How does a binder cover a greasy patch that is ringed by charges of both signs? That is the problem posed by this site on a bacterial CDGSH iron-sulfur domain-containing protein, where burying a charged group is costly unless it gains a partner.

The target sequence is: MKVTLIENGPIILDTTESITVQVDGESEERKGPLFLCRCGQSSTKPFCDAAHRKAGFEAAGAELVCG

The starting binder, an antibody Fv, is: VH: EVQLVQSGAEVKKPGESLKISCKGSGYIFKHYDVHWVRQAPGQRLEWMGSIKSANGETAYNQKFKDRFVFSLDTSVSTAYLQISSLKAEDTAVYYCARGVYPIFDYWGQGTTVTVSS VL: DIQMTQSPSSVSASVGDRVTITCSASQGNVSDLNWYQQKPGKAPKLLIYHASFLYSGVPSRFSGSGSGTDFTLTISSLQPEDFATYYCQYAYDDSWTFGGGTKLEIK

Computed backbone of the complex, before any changes:
């Protein structure tokens, strides 16, 4: 699975498979891709809601190959 | 499976009102936004705005601020689009879409609205 | 306000052809650009997200490229089921903008 950290933006879990997501004791299956908050400011954590743009979040981009 | 099911087609006269429903199923409704997209016959897709299912916060495209109201009933995982004072130019297909920034990953089937004298 | 200009507005091509559709933003350094396919009477379907990432279940003949203000959708070998209208979509702040669309007709 490839994980892309978008420059100044979210983390993309670039997968075609379903991922089990557990948040606050609730579980759901989500098909990829998943867009995860990196700036810490999303109102829909752990998922991105574009808050990084309003916050002026800055961080380098990166790619990770897992597995 | 994730589904968004919209209410059926509407035929209206100018000046009337309508309310389109969009029921989400197969996912945790409060975790996603609902977006509304309009498409007049032969025209481009137009983003109308959104409502956050978690808290009811809305954002409207400036074009759609006056006669268009988004709302929710979270107890039945349903979003609504209300259009008042209908005009002939409101004739279009109206879609709801599930939003997870920066994409719309699931769409309703569309609700066809015809406004004619 | 960002304007999205798609080109061409329509294209007629044969099965097996390579087809290229472009989308240009009026300003900004846009990286959250998506491509959708819409068949008549149907809701749009996502093809490409974040300019170049292929959405799940989309055939590999579809690809996206570009950055900044200029983006391209390519179909490497056109199939009969690719007859549709294609839209780019740009997300910026709390605003979402679709391009004008490109109608692809199969000869």

Target residues Ile12, Pro33 and Phe35 offer nonpolar surface, while Glu28, Arg30, Asp49 and Arg53 bring charge. Binder residues are marked HC (heavy chain) or LC (light chain) and numbered sequentially along each chain; unmarked residues are the target's. Nothing here is measured in a lab: every structure and outcome is a computed prediction. Each design is compared with the baseline, the best design so far.

In which direction does HC V100D/P102T/LC A91D push predicted binding? Upward, and this becomes the baseline. HC Val100 and LC Ala91 only graze Arg30 and Arg53, whereas the aspartates form salt bridges with them. HC Thr102 gives up the proline's packing on Phe35, but HC Asp100 and HC Tyr101 now lie against that ring. Charge pairing plausibly explains the gain, though no change is isolated.

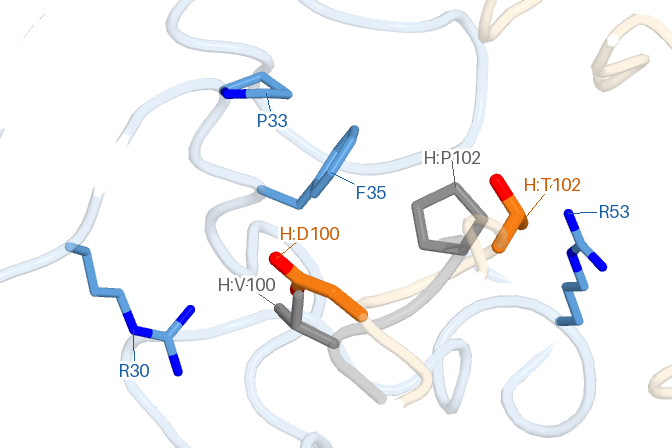
HC V100D/P102T near Arg30, Phe35 and Arg53, with old side chains gray, new ones orange and target residues blue. Each close-up shows one of several predicted models, with close polar atoms joined by dashes; only those that persist from model to model count as bonds in the text.

Does HC H31R/D100P help or hurt? It hurts predicted binding. HC Arg31 turns the histidine's hydrogen bond with Glu28 into a salt bridge, but HC Pro100 cannot pair with Arg30 and only skims Phe35. That loss may outweigh the new bridge.

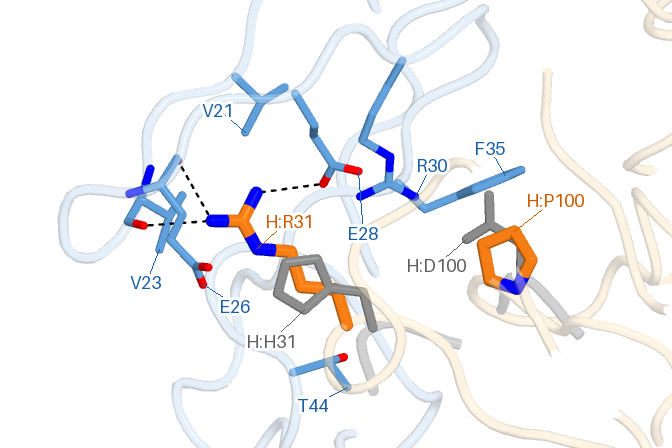
HC H31R/D100P beside Glu28, Arg30 and Phe35.

Should I expect HC N55W/I103L/LC D32L to boost binding? No, expect a decline. HC Trp55 gains a hydrogen bond to the Ser43 backbone, HC Leu103 still rests on Phe35, and LC Leu32 brushes Arg53 as the aspartate does. The cost may lie elsewhere, since LC His50 leaves Ile6 and Ile12, and LC Tyr49 leaves Phe35.

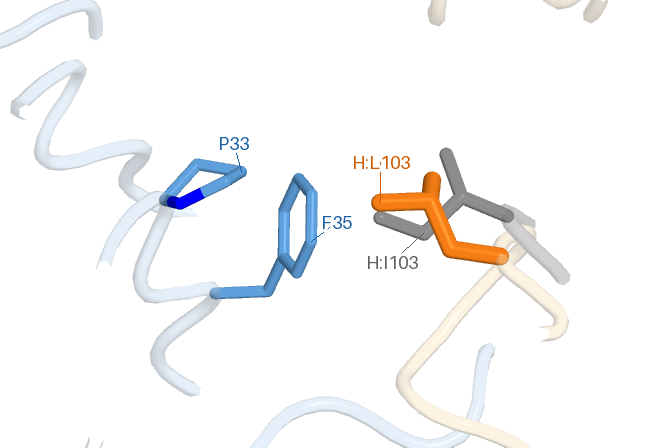
HC I103L next to Pro33 and Phe35.

If HC Y101R/T102A were the only difference from the baseline, would binding remain the same? No, it is predicted to fall sharply. HC Tyr101 nestles among Pro10, Phe35, Cys48, Ala50 and His52 and hydrogen-bonds to Arg53. Of those partners, arginine keeps Phe35 and Cys48, while HC Ala102 loses a faint touch on Arg53. A flexible, charged chain probably fills this pocket less well than a ring.

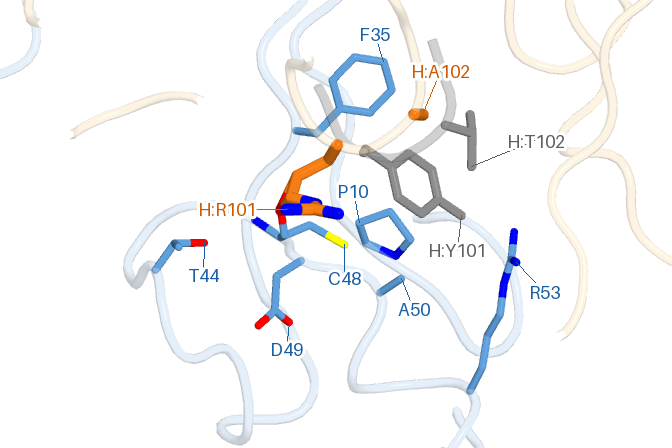
HC Y101R/T102A among Pro10, Phe35, Cys48 and Arg53.

What is the call on HC I103V/LC D91I: keep, cut, or indifferent? Cut; modelled binding worsens. The smaller HC Val103 still reaches Phe35, but LC Ile91 forfeits the salt bridge to Arg53, which seems the likelier cause.

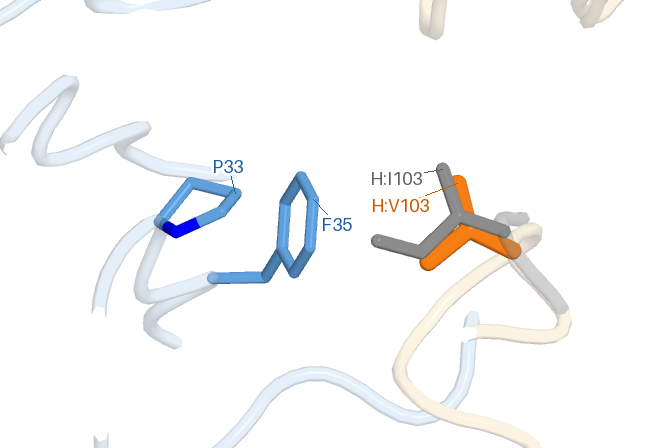
HC I103V beside Pro33 and Phe35.

Which way does HC H31R/T58L/LC V30N move predicted binding? Upward, so all three changes carry forward. HC Arg31 trades hydrogen bonds with Glu28 and Arg30 for salt bridges with Glu26 and Glu28, a natural match for this acidic strand. HC position 58 stays off the target and LC Asn30 merely approaches Arg53, so the arginine is the likeliest contributor, though it is not tested alone.

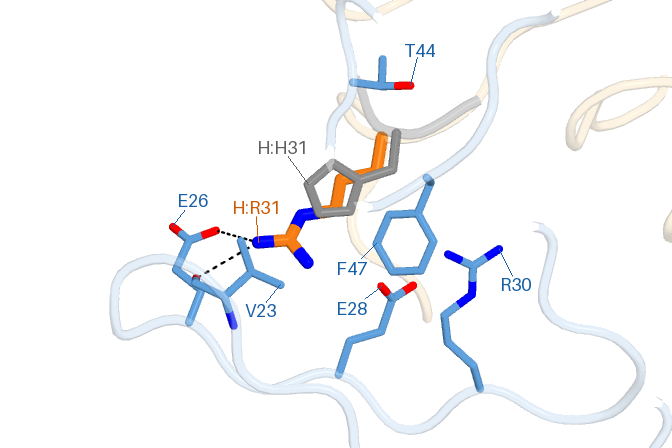
HC H31R near Glu26, Glu28 and Arg30.

Does LC N30S/Y55I/S56N help or hurt? Neither, by prediction, and the baseline stands. LC Ile55 packs on Pro33 as the tyrosine does, and LC Ser30 drops a marginal contact with Arg53. LC Asn56 gains a hydrogen bond to the Thr15 backbone, perhaps offsetting the one LC Tyr49 loses with Asp14.

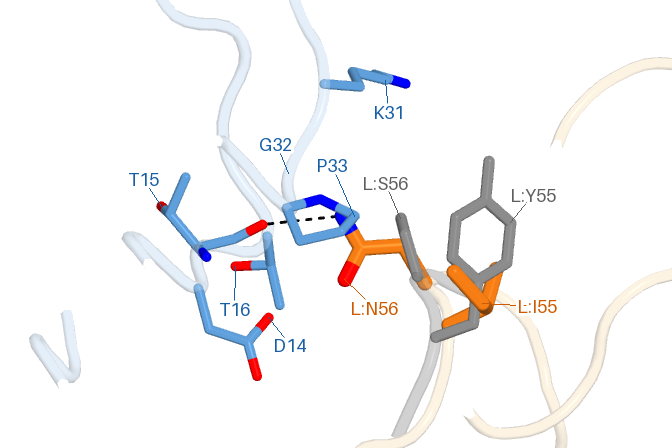
LC Y55I/S56N alongside Thr15, Thr16 and Pro33.

Should I expect a boost from HC Y101G/LC D93Y/D94T? No, expect a steep decline. HC Gly101 makes a backbone hydrogen bond with Cys48 but has no side chain to fill the tyrosine's pocket. LC position 93 still only grazes Arg53, and new packing of LC Thr94 on Lys54 apparently cannot compensate.

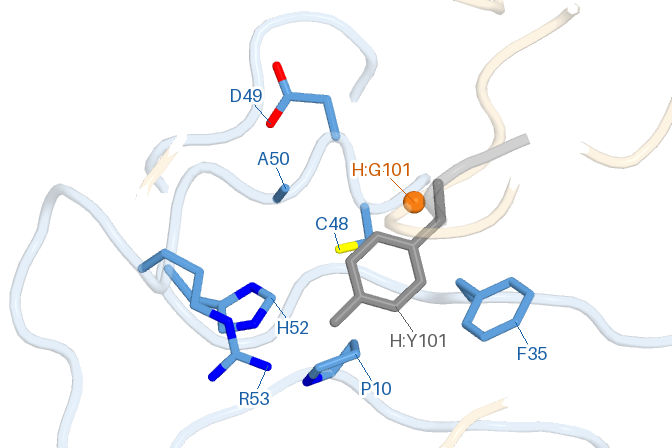
HC Y101G among Pro10, Phe35, Cys48 and His52.

With HC R31E/Y101L/LC Y49L as the only difference, would binding hold steady? No, it is predicted to drop heavily. The binder cannot be placed reliably, so there are no new contacts to explain this. Chemically, the changes put an acid where HC Arg31 pairs with Glu26 and Glu28, and remove two rings that lie against Phe35.

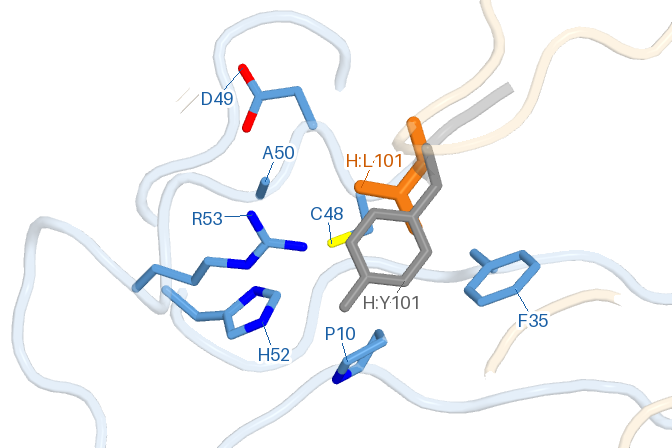
HC Y101L shown with Pro10, Phe35, Cys48 and His52.

Keep, cut, or indifferent on HC Y32L/LC S56L? Keep; computed binding improves, making this the baseline. HC Leu32 surrenders the tyrosine's hydrogen bonds to Glu28 and Arg30, yet nearby HC Lys30 gains a salt bridge to Glu26, and HC Ile28 and HC Arg31 add hydrogen bonds along that strand. LC Leu56 settles against Thr16, Lys31 and Gly32, a surface serine hardly reaches. Either change could be responsible.

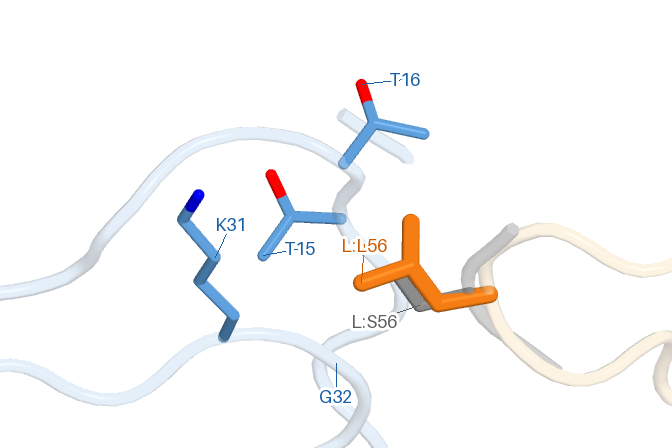
LC S56L beside Thr16, Lys31 and Gly32.

In which direction does HC D100I/LC Y55K/L56S push predicted binding? Downward. HC Ile100 retains Phe35 but loses the salt bridge to Arg30. LC Lys55 abandons Pro33, and LC Ser56 lacks the leucine's packing, so the blame may be shared.

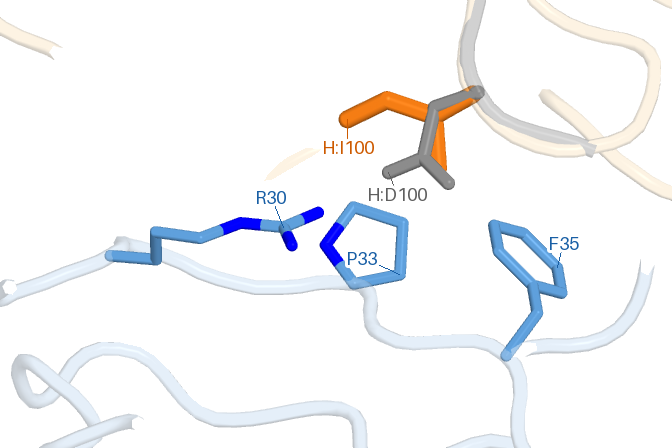
HC D100I near Arg30, Pro33 and Phe35.

Does HC Y101E/LC L56K/D94Y help or hurt? It hurts predicted binding badly. HC Glu101 loses Ala50 and His52 and probably pays for bringing charge against Pro10 and Phe35. LC Lys56 swaps packing for a hydrogen bond to the Gly32 backbone, while LC Tyr94 swaps the Lys54 salt bridge for packing. LC Asp91 also loses its bridge to Arg53.

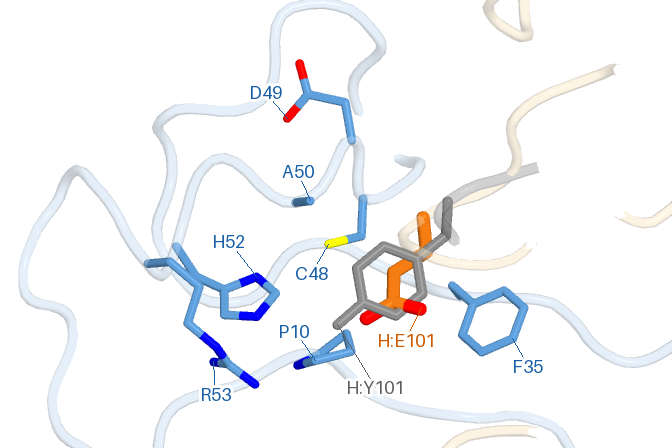
HC Y101E among Pro10, Phe35, Ala50 and His52.

Is HC K52Y/LC Y55T/D91E likely to boost binding? No, a decline is expected. HC Tyr52 rests on Thr44 where the lysine skims Ser43 and Asp49, but LC Thr55 loses Pro33. LC Glu91 preserves the Arg53 salt bridge without the aspartate's backbone hydrogen bond, so either light-chain loss could matter.

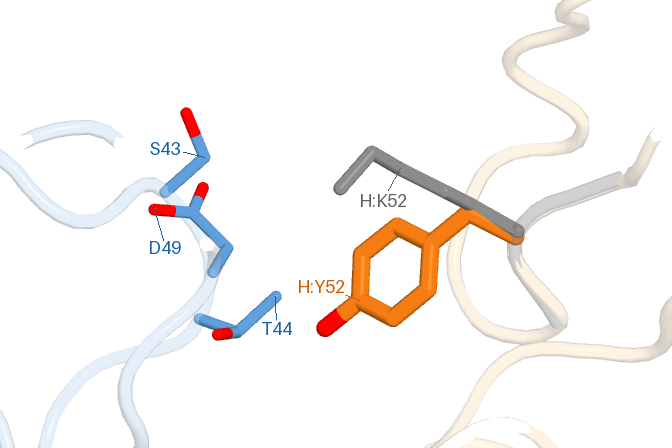
HC K52Y next to Ser43, Thr44 and Asp49.

If only HC I28L/D100G/LC Y49V set a design apart from the baseline, would binding stay the same? No, modelled binding would decrease. HC Leu28 reproduces the isoleucine's contacts, but HC Gly100 lets go of Arg30 and Phe35. LC Val49 keeps Pro33 and Phe35 while missing Ile12, and it has no hydroxyl to offer Asp14.

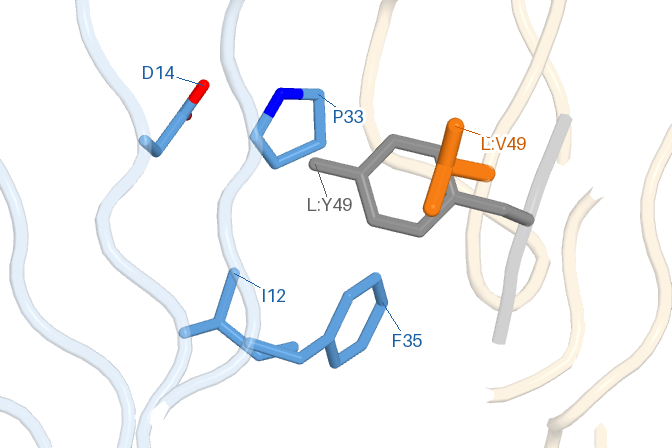
LC Y49V near Ile12, Asp14, Pro33 and Phe35.

What is the verdict on HC Y27E/LC D32N/D91E: keep, cut, or indifferent? Cut; predicted binding weakens. Neutral LC Asn32 loses its salt bridge to Arg53, and LC Glu91 again keeps its bridge but not the backbone hydrogen bond. HC Glu27 loses a light touch on Glu28, and HC Ile28 comes off Glu26 and Glu28, possibly because the new acid is repelled.

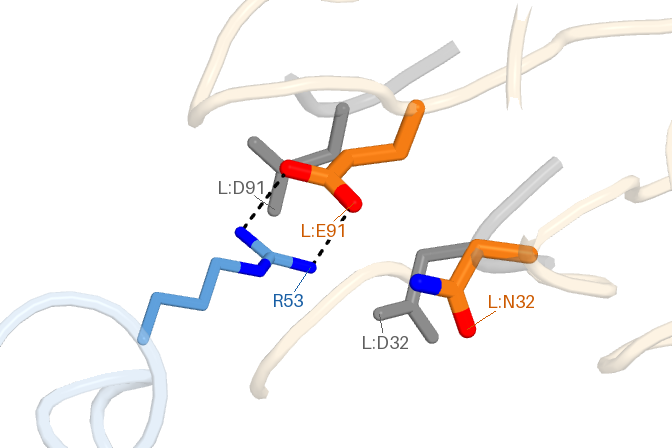
LC D32N/D91E around Arg53.

Where does HC K52N/LC Y49N/Y55W send predicted binding? Far downward. HC Asn52 gains a hydrogen bond to Ser43, and LC Trp55 maintains the packing on Pro33. LC Asn49, however, loses Ile12 and Asp14 and scarcely reaches Pro33 and Phe35, making that missing ring the main suspect.

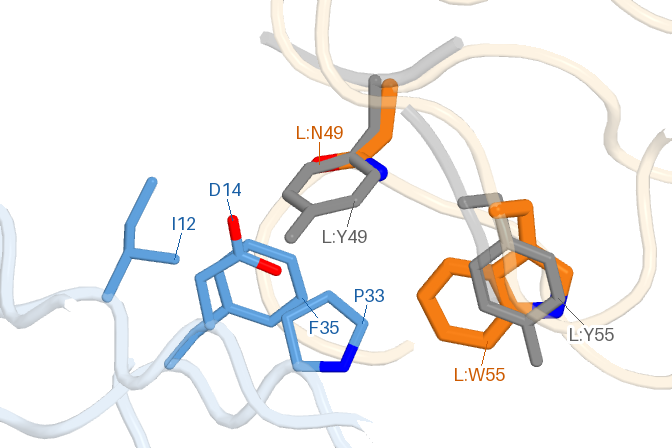
LC Y49N/Y55W beside Ile12, Asp14, Pro33 and Phe35.

Does LC S31D/L56S help or hurt? Neither; computed binding is about level, and the baseline stays. LC position 31 has no stable contact either way. LC Ser56 holds Thr16 while releasing Lys31 and Gly32, which suggests that the leucine's extra packing is dispensable.

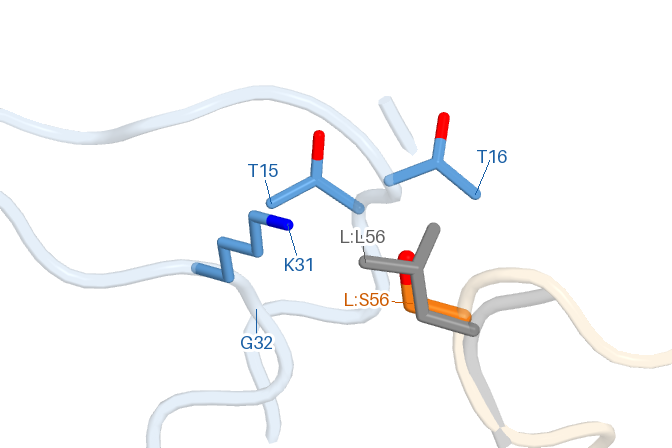
LC L56S near Thr16, Lys31 and Gly32.

Which design is best overall? The one combining HC H31R/Y32L/T58L/V100D/P102T with LC V30N/S56L/A91D. It is predicted to bind far better than the start, with moderate confidence in the modelled interface.

Its sequence is: VH: EVQLVQSGAEVKKPGESLKISCKGSGYIFKRLDVHWVRQAPGQRLEWMGSIKSANGELAYNQKFKDRFVFSLDTSVSTAYLQISSLKAEDTAVYYCARGDYTIFDYWGQGTTVTVSS VL: DIQMTQSPSSVSASVGDRVTITCSASQGNNSDLNWYQQKPGKAPKLLIYHASFLYLGVPSRFSGSGSGTDFTLTISSLQPEDFATYYCQYDYDDSWTFGGGTKLEIK

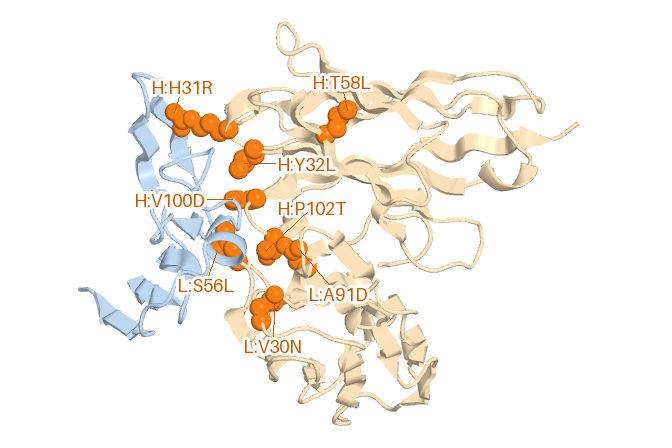
The whole final complex, with the target pale blue, the binder pale orange and side chains that differ from the start as orange spheres.

So what does this target want from a binder? The predictions favor tyrosines over the nonpolar center: HC Tyr101 in the pocket lined by Pro10, Phe35 and Cys48, and LC Tyr49 spanning Ile12, Pro33 and Phe35 while hydrogen-bonding to Asp14. HC Ile103 on Phe35 and a sizeable hydrophobic side chain at LC position 55, covering Pro33, support them. Around the rim, the predictions favor complementary charges: HC Asp100 for Arg30, LC Asp32 and LC Asp91 for Arg53, and HC Arg31 for the strand bearing Glu26 and Glu28. LC position 56 appears more tolerant.

Because changes come in groups, these preferences are inferences. Still, the predictions argue against removing those aspartates, shrinking LC Tyr49 or uncovering Pro33, and most consistently against replacing HC Tyr101, since every design without it fares far worse.